# A nanobody against a bacterial Pleckstrin homology domain

How do you grip a surface that mixes greasy side chains with polar backbone and positive charge? That is the problem posed by our target, a bacterial Pleckstrin homology domain-containing protein from Micrococcales. A helix offers tryptophan and methionine, while nearby strands offer leucine, valine, arginine and backbone groups that can accept or donate hydrogen bonds.

Here is the target: MTQVSYGPEGVDIRFPGWEATMAGRGFLRVPISALLSARVEPGWTSEILGMRSGLVVSGYRKLGTFTHPSGVRRLVSMKRGVPLLRLSTVRGETGFDEILLSTDDAHRIAQAIHRSAAR

And here is our starting nanobody: QVQLVESGGGLAQAGGSLRLSCAASGRTSSIFMMAWFRQPPGKEREFVAAGIVSTGTTYYADSVKGRFTISRDNAKNTVYLQMNSLKPEDTAVYYCAAMVRLSPGSRAYEAYWGQGTQVTVSS

In silico complex, binder last:
């Protein structure tokens, strides 16, 4: 399962084992300076995310990079039934406009990001 | 497009062994990766093991590493899961999966699933 953590250097995202093959990377750090916003969505989104490089299991899992015709580029690790952390990021620093991550820690991480931004 | 049939499930005692098989048919030349997932009673389906067809590179969940081995017979389009040192927590329905390229040279994949085979490990 994709591992997500938040700390002083930003959001760390690790893709273990076979997930890295589908995601096209084993690790990504979103530095604090590149982290524009965070919000939590319940479970699954049916939003058209774009053309994929990676895996889709219909109605259950999306894992990879998605490039929408509008130009929006997303890194996605989404699993039905797990809260979805949606990050907006600086494209030039992360390579993505949005990063969508299913994690049981979604609410805790979003709250931590908001507390840091309030300072 | 791709059909998968699992076999080899059954009853085992803790510490015992079982070998699962998954035969693939249909458009098997488009298969990029063969994998095993499992669904324990009352839990969500979870990853067990996978192998990339062309390179033989393998991946294992931490909970099975050192106990389970995935292998493949290329001539038969069959993937195996050797399960040693079985534990009661290995009790689950085991699903074979194939991650299939949508088109030649594409990095877009779709998963196909077998119907599953039950593994029950008693203490």
């Amino acid at each position: 399962m994709t591992q997500v953590s938040y700390g002083p250097e930003g959001v760390d995202i690790r893709f273990p084992g076979w997930e890295a093959t589908m995601a096209g990377r084993g690790f990504l750090r979103v530095p604090i300076s590149a982290l524009l916003s965070a919000r939590v969505e319940p479970g699954w989104t049916s939003e058209i995310l774009g053309m994929r490089s990676g895996l889709v299991v219909s109605g259950y899992r999306k894992l990879g990079t998605f490039t929408h015709p509008s130009g929006v580029r997303r890194l996605v690790s989404m699993k039905r039934g797990v809260p979805l952390l949606r990050l907006s990021t600086v494209r030039g620093e992360t390579g993505f406009d949005e990063i969508l991550l299913s994690t049981d820690d979604a609410h805790r991480i979003a709250q931590a990001i908001h507390r840091s931004a309030a300072r | 497009q791709v059909q998968l049939v699992e076999s080899g499930g059954g009853l085992a005692q803790a510490g015992g062994s079982l070998r699962l098989s998954c035969a693939a048919s249909g458009r098997t030349s488009s298969i990029f990766m063969m994998a095993w997932f499992r669904q324990p009673p009352g839990k969500e389906r979870e990853f067990v093991a996978a192998g990339i067809v062309s390179t033989g590179t393998t991946y294992y969940a931490d909970s099975v590493k050192g106990r389970f081995t995935i292998s493949r017979d290329n001539a038969k389009n069959t993937v195996y899961l050797q399960m040693n040192s079985l534990k009661p927590e290995d009790t689950a329905v085991y699903y074979c999966a194939a991650m299939v390229r949508l088109s030649p040279g594409s990095r877009a994949y779709e998963a196909y699933w077998g119907q599953g085979t039950q593994v029950t490990v008693s203490s």

Every structure and binding effect you will meet is computed, and none is measured. Numbering runs sequentially along each chain, with no antibody scheme.

At the outset, the binder's Phe32, Met33, Phe37, Phe47, Tyr59 and Met99 gather around the target's helical Trp18, Thr21 and Met22. Its CDR3 loop runs along the target strand from Arg52 to Val57. Each variant is built on the best design so far, which we call the template, and compared with it.

## F32W

We begin with F32W, and predicted affinity falls. The binder's Phe32, in CDR1, rests against the target's Thr21 and Met22. Tryptophan keeps the aromatic character but adds bulk, and the variant has no reliable binding pose. The larger ring may not fit against the helix.

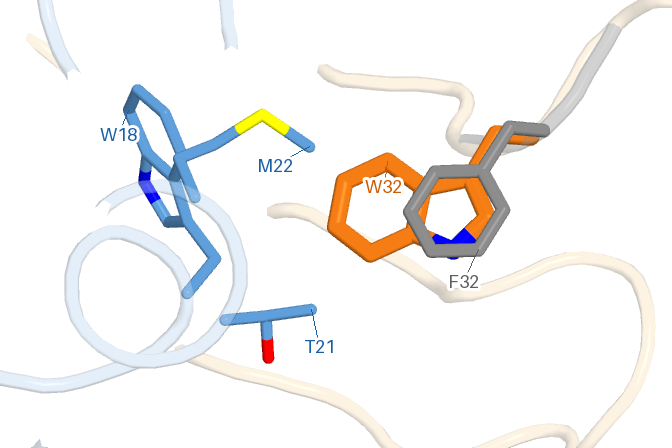
F32W near target Trp18, Thr21 and Met22, with the old side chain gray, the new one orange and target residues blue. Throughout, dashed lines are the polar contacts of just the one model drawn; the description keeps to bonds found in a majority of the models.

## Y109T

The predicted effect of Y109T is much weaker binding. In CDR3, Tyr109 lies against the target's Met22, Gly54 and Leu55, with backbone hydrogen bonds to Arg52, Gly54 and Val56. Threonine could in principle keep those bonds, yet no convincing complex emerges. I infer that the ring's packing helps hold this backbone in place.

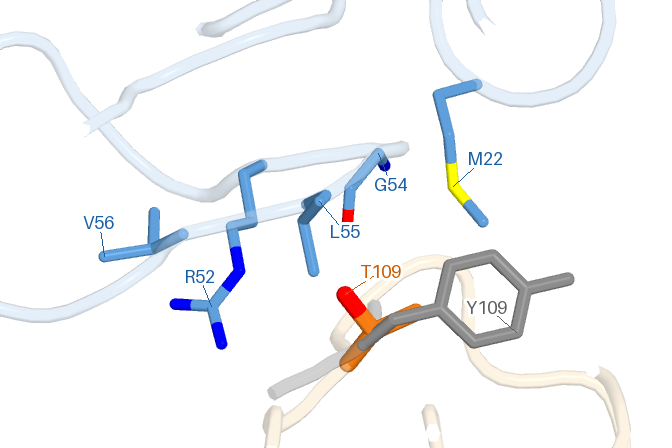
Y109T laid onto the earlier pose, with target Met22, Arg52, Gly54, Leu55 and Val56.

## I52F + L102I

Next we examine I52F + L102I, and the prediction is a large loss. The binder's Ile52, in CDR2, only grazes the target's Thr21, and its Leu102, in CDR3, only grazes the target's Arg52. With both replaced, the pose becomes uncertain. Such light contacts do not explain the loss, and we cannot say which substitution causes it.

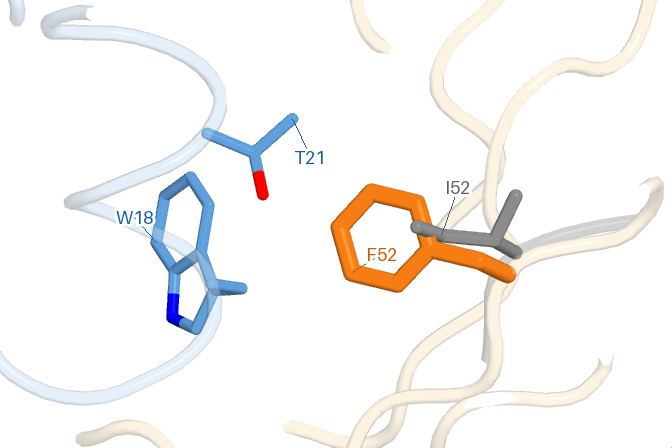
I52F beside target Trp18 and Thr21.

## E110K

Now E110K, a predicted improvement on the template. The CDR3 glutamate just brushes the target's Arg52, Leu55 and Val56, and lysine does the same. You might expect a positive charge to be unwelcome near arginine, and the contacts offer no explanation for the gain. Lys110 goes into the template.

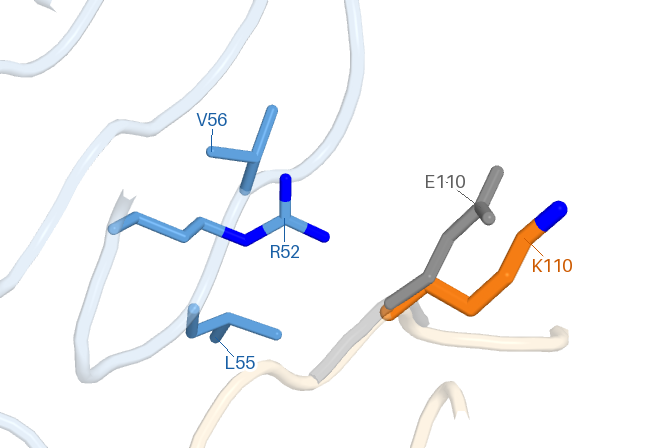
E110K beside target Arg52, Leu55 and Val56.

## Y109F + K110G

In silico, Y109F + K110G should raise affinity. Phe109 preserves all the packing and backbone bonds of tyrosine, so the hydroxyl looks dispensable. Gly110 remains in only faint contact with the target. Nearby, the binder's Arg107 gains a hydrogen bond to the backbone of the target's Met22. Perhaps the loop settles better, although neither substitution can take the credit alone. We carry both forward.

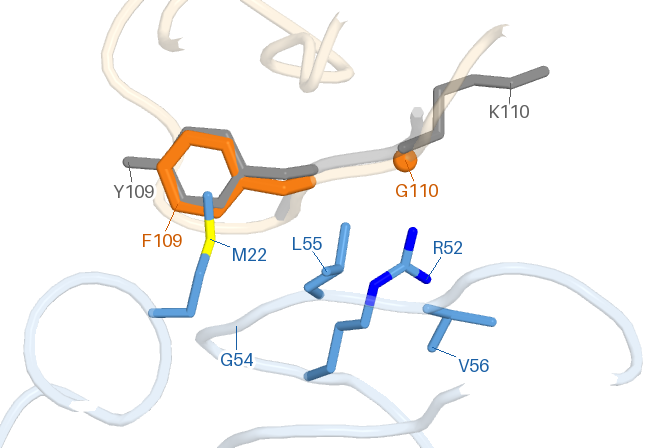
Y109F + K110G with target Met22, Arg52, Gly54, Leu55 and Val56.

## G110D

Against this template, G110D is predicted to tie on binding. Where glycine hardly touches the target, aspartate forms a salt bridge with its Arg52. Why no gain? An exposed ion pair must pay for displacing water, and that cost may cancel the attraction. We keep glycine.

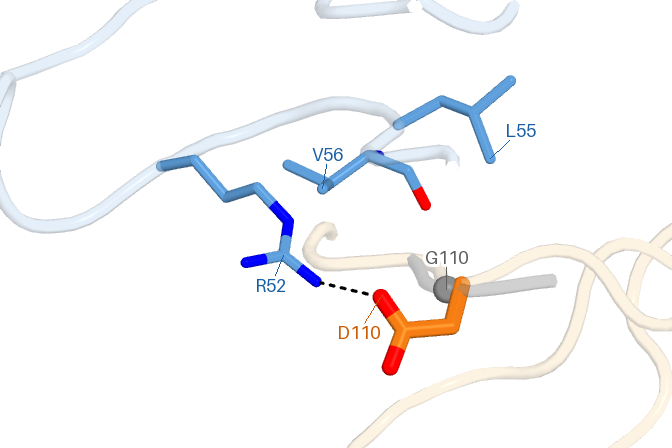
G110D beside target Arg52, Leu55 and Val56.

## M99L + A111Y

With M99L + A111Y, predicted affinity drops sharply. In the template's CDR3, Met99 nestles among the target's Trp18, Met22 and Leu55, while Ala111 meets Val57. The variant finds no dependable pose. Branched leucine may fit less well than flexible methionine, or tyrosine may crowd the space that alanine fills; the pair leaves both possibilities open.

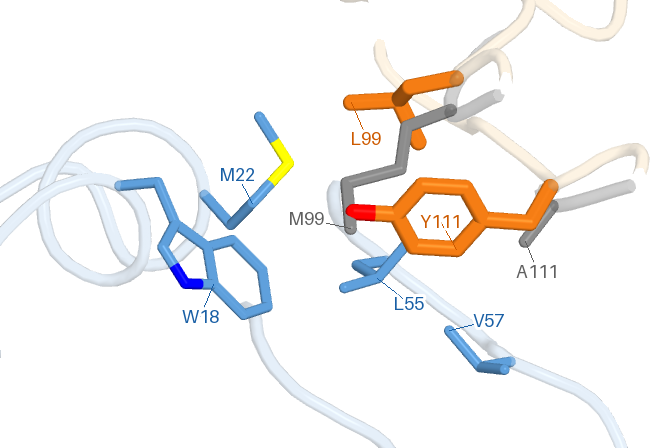
M99L + A111Y with target Trp18, Met22, Leu55 and Val57.

## R107E

The predicted effect of R107E is far weaker binding. The binder's Arg107 links helix and strand. It hydrogen-bonds to the backbone of the target's Thr21 and Met22, both bonds to and lies against Ser53, and pairs its own backbone with Gly54. Glutamate is shorter and cannot donate hydrogen bonds to backbone carbonyls, which plausibly explains why the model cannot settle on a complex.

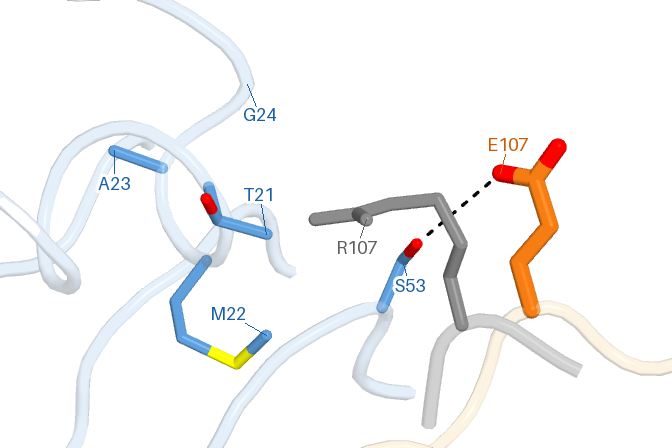
R107E with target Thr21, Met22, Ala23, Gly24 and Ser53.

## R107F

When we examine R107F, the computed result is a large loss. Phenylalanine keeps the backbone pairing with the target's Gly54 and leans on Thr21, but arginine's other hydrogen bonds disappear. The binder's Met33 also loses contact with the target's Thr21 and Met22. Hydrophobic bulk apparently cannot replace a long hydrogen-bond donor here.

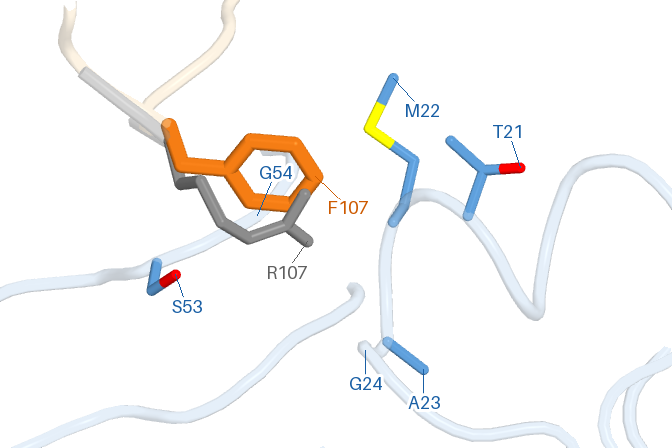
R107F with target Thr21, Met22, Ala23, Gly24, Ser53 and Gly54.

## F109L

Now F109L, a steep predicted regression from the template. Phe109 covers the target's Met22, Gly54 and Leu55, and leucine yields no trustworthy pose. Since leucine is hydrophobic too, greasiness seems insufficient. Tyrosine and phenylalanine share a broad, flat ring, which may suit the open surface over a glycine as leucine and threonine do not.

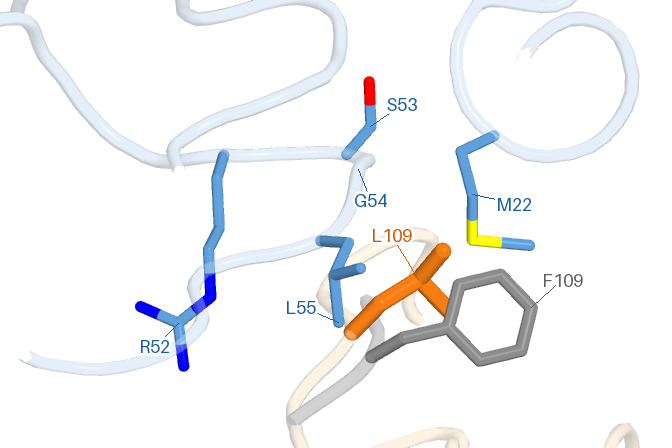
F109L with target Met22, Arg52, Ser53, Gly54 and Leu55.

## R107S + F109I

In silico, R107S + F109I should lower affinity greatly. Serine lacks arginine's reach toward the target helix, and isoleucine lacks the ring that covers the target's Met22 and Leu55. The binding mode is left unresolved. That agrees with the single substitutions at these positions, though we cannot divide the loss between them.

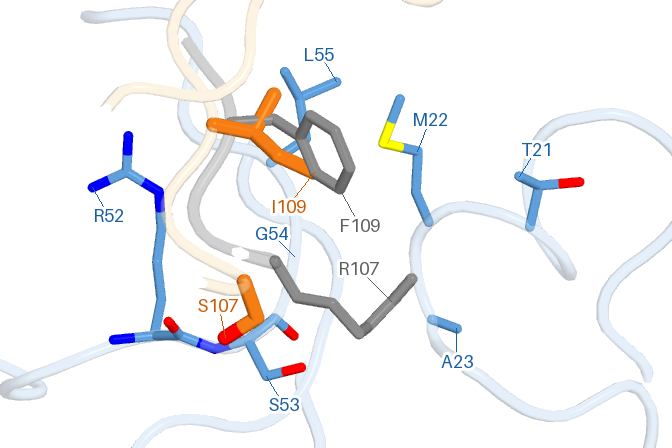
R107S + F109I laid onto the earlier pose, with target Thr21, Met22, Ala23 and Arg52 through Leu55.

## A108Q

Against the template, A108Q is predicted to win on binding. This CDR3 alanine scarcely reaches the target's Arg52 and Gly54, whereas glutamine packs along Arg52. The binder's framework Trp113 also gains contact with the target's Tyr60. A long, flexible, neutral side chain may be well suited to lying beside arginine. Gln108 joins the template.

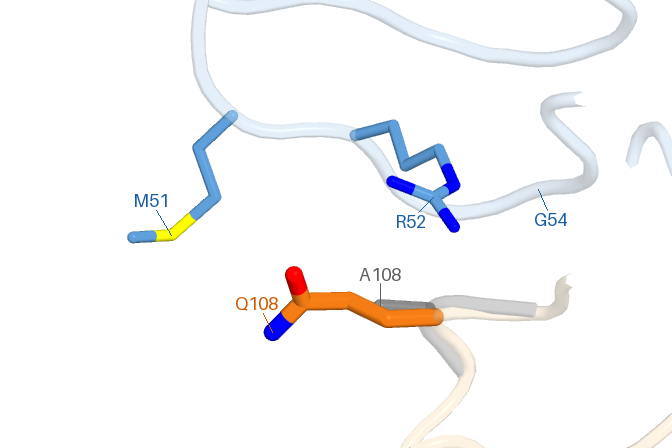
A108Q beside target Met51, Arg52 and Gly54.

## Y59S + F109L

With Y59S + F109L, computed affinity falls a long way. The binder's Tyr59, in CDR2, contacts the target's Gly17 and Trp18 and hydrogen-bonds to Thr21. Serine is probably too short to do the same, and no firm pose is found. But F109L already gives a large predicted loss alone, so we learn little about position 59.

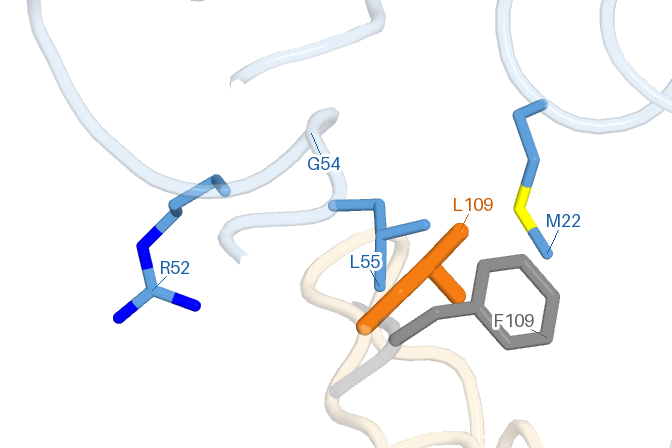
F109L with target Met22, Arg52, Gly54 and Leu55.

## Q108F

The expected effect of Q108F is that binding weakens greatly. Glutamine lies along the target's Arg52, and an aromatic ring could in principle stack on that arginine. Yet the variant cannot be placed with confidence. The rigid ring may be too bulky for a spot that accommodates alanine and glutamine.

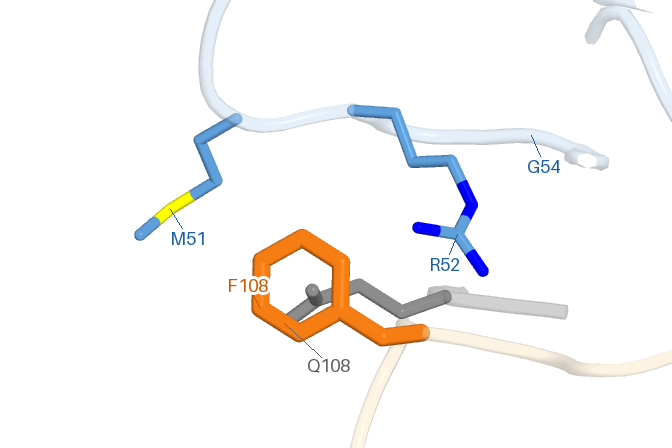
Q108F laid onto the earlier pose, with target Met51, Arg52 and Gly54.

## I52T + Q108N

We examine I52T + Q108N, and the forecast is a heavy loss. Asn108 trades packing on the target's Arg52 for a hydrogen bond, while the binder's Thr52 gives up isoleucine's light touch on the target's Thr21. Elsewhere, the binder's Phe32 and Tyr59 lose their contacts with Thr21, and its Ala111 leaves the target's Val57. The interface seems to loosen broadly, and either substitution could be responsible.

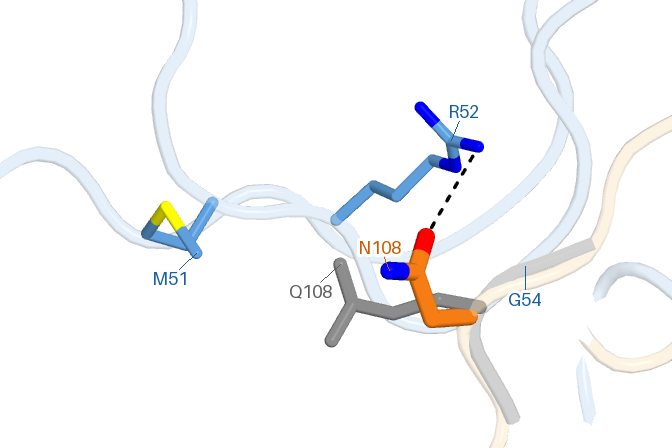
Q108N beside target Met51, Arg52 and Gly54.

## F32Y + R107G

Now F32Y + R107G, a major predicted regression. Tyrosine adds a hydroxyl to the ring facing the target's Thr21 and Met22, and glycine removes the side chain that links the target's helix and strand. No credible pose results. Given the other variants at 107, losing arginine could be enough, so the hydroxyl's effect stays unknown.

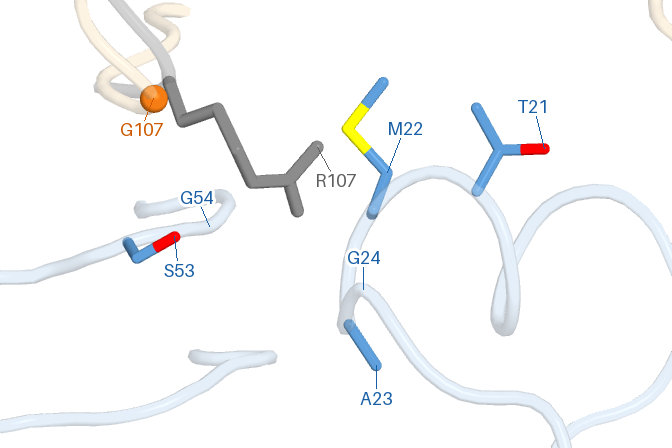
R107G laid onto the earlier pose, with target Thr21 through Gly24, Ser53 and Gly54.

## F32I

In silico, F32I should lower affinity substantially. Isoleucine still touches the target's Met22 but loses Thr21. The binder's Met33 parts from both residues, and its Tyr59 no longer hydrogen-bonds to Thr21. Recalling tryptophan, I infer that phenylalanine has the size and shape to seat itself and its neighbors against the helix.

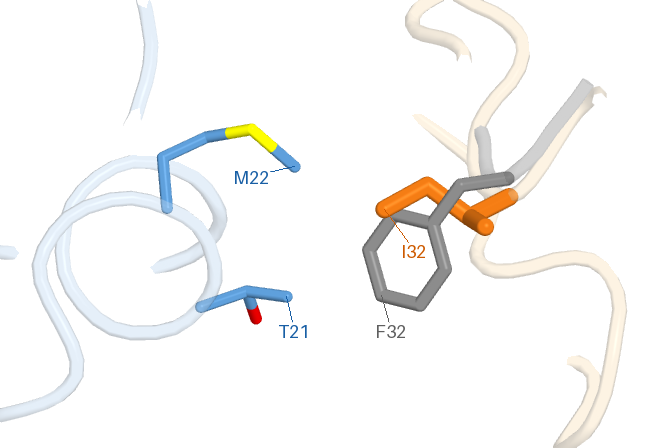
F32I beside target Thr21 and Met22.

## What the predictions favor

The best design is the template we reach with A108Q. It differs from the start by A108Q + Y109F + E110G, all in CDR3, and has a confident modelled interface and much stronger predicted binding.

Here is its sequence: QVQLVESGGGLAQAGGSLRLSCAASGRTSSIFMMAWFRQPPGKEREFVAAGIVSTGTTYYADSVKGRFTISRDNAKNTVYLQMNSLKPEDTAVYYCAAMVRLSPGSRQFGAYWGQGTQVTVSS

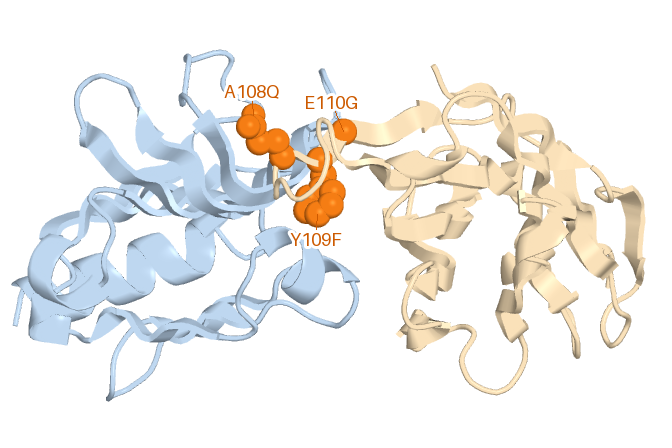
The final complex, with the target pale blue, the binder pale orange and side chains that differ from the start as orange spheres.

So what does this target want? Over its helical Trp18, Thr21 and Met22, the predictions favor a close-fitting hydrophobic cover, with phenylalanine at binder position 32. The binder's Met33, Phe37, Phe47, Tyr59 and Met99 complete that cover, though none is varied alone. Farther along, its Ala111 and Trp113 meet the target's Val57, and its Trp113 and Arg45 meet Tyr60.

Along the target strand, the predictions favor CDR3 backbone pairing supported by particular side chains: arginine at 107 to hydrogen-bond with helix and strand, glutamine at 108 to lie along the target's Arg52, and a flat aromatic ring at 109. Position 110 is more forgiving, with glycine and aspartate about equal.

They argue against replacing Arg107, putting a nonaromatic residue at 109 or a bulky ring at 108, and making position 32 larger or aliphatic. And they caution against judging a substitution by one new salt bridge or hydrogen bond, since neither guarantees a predicted gain.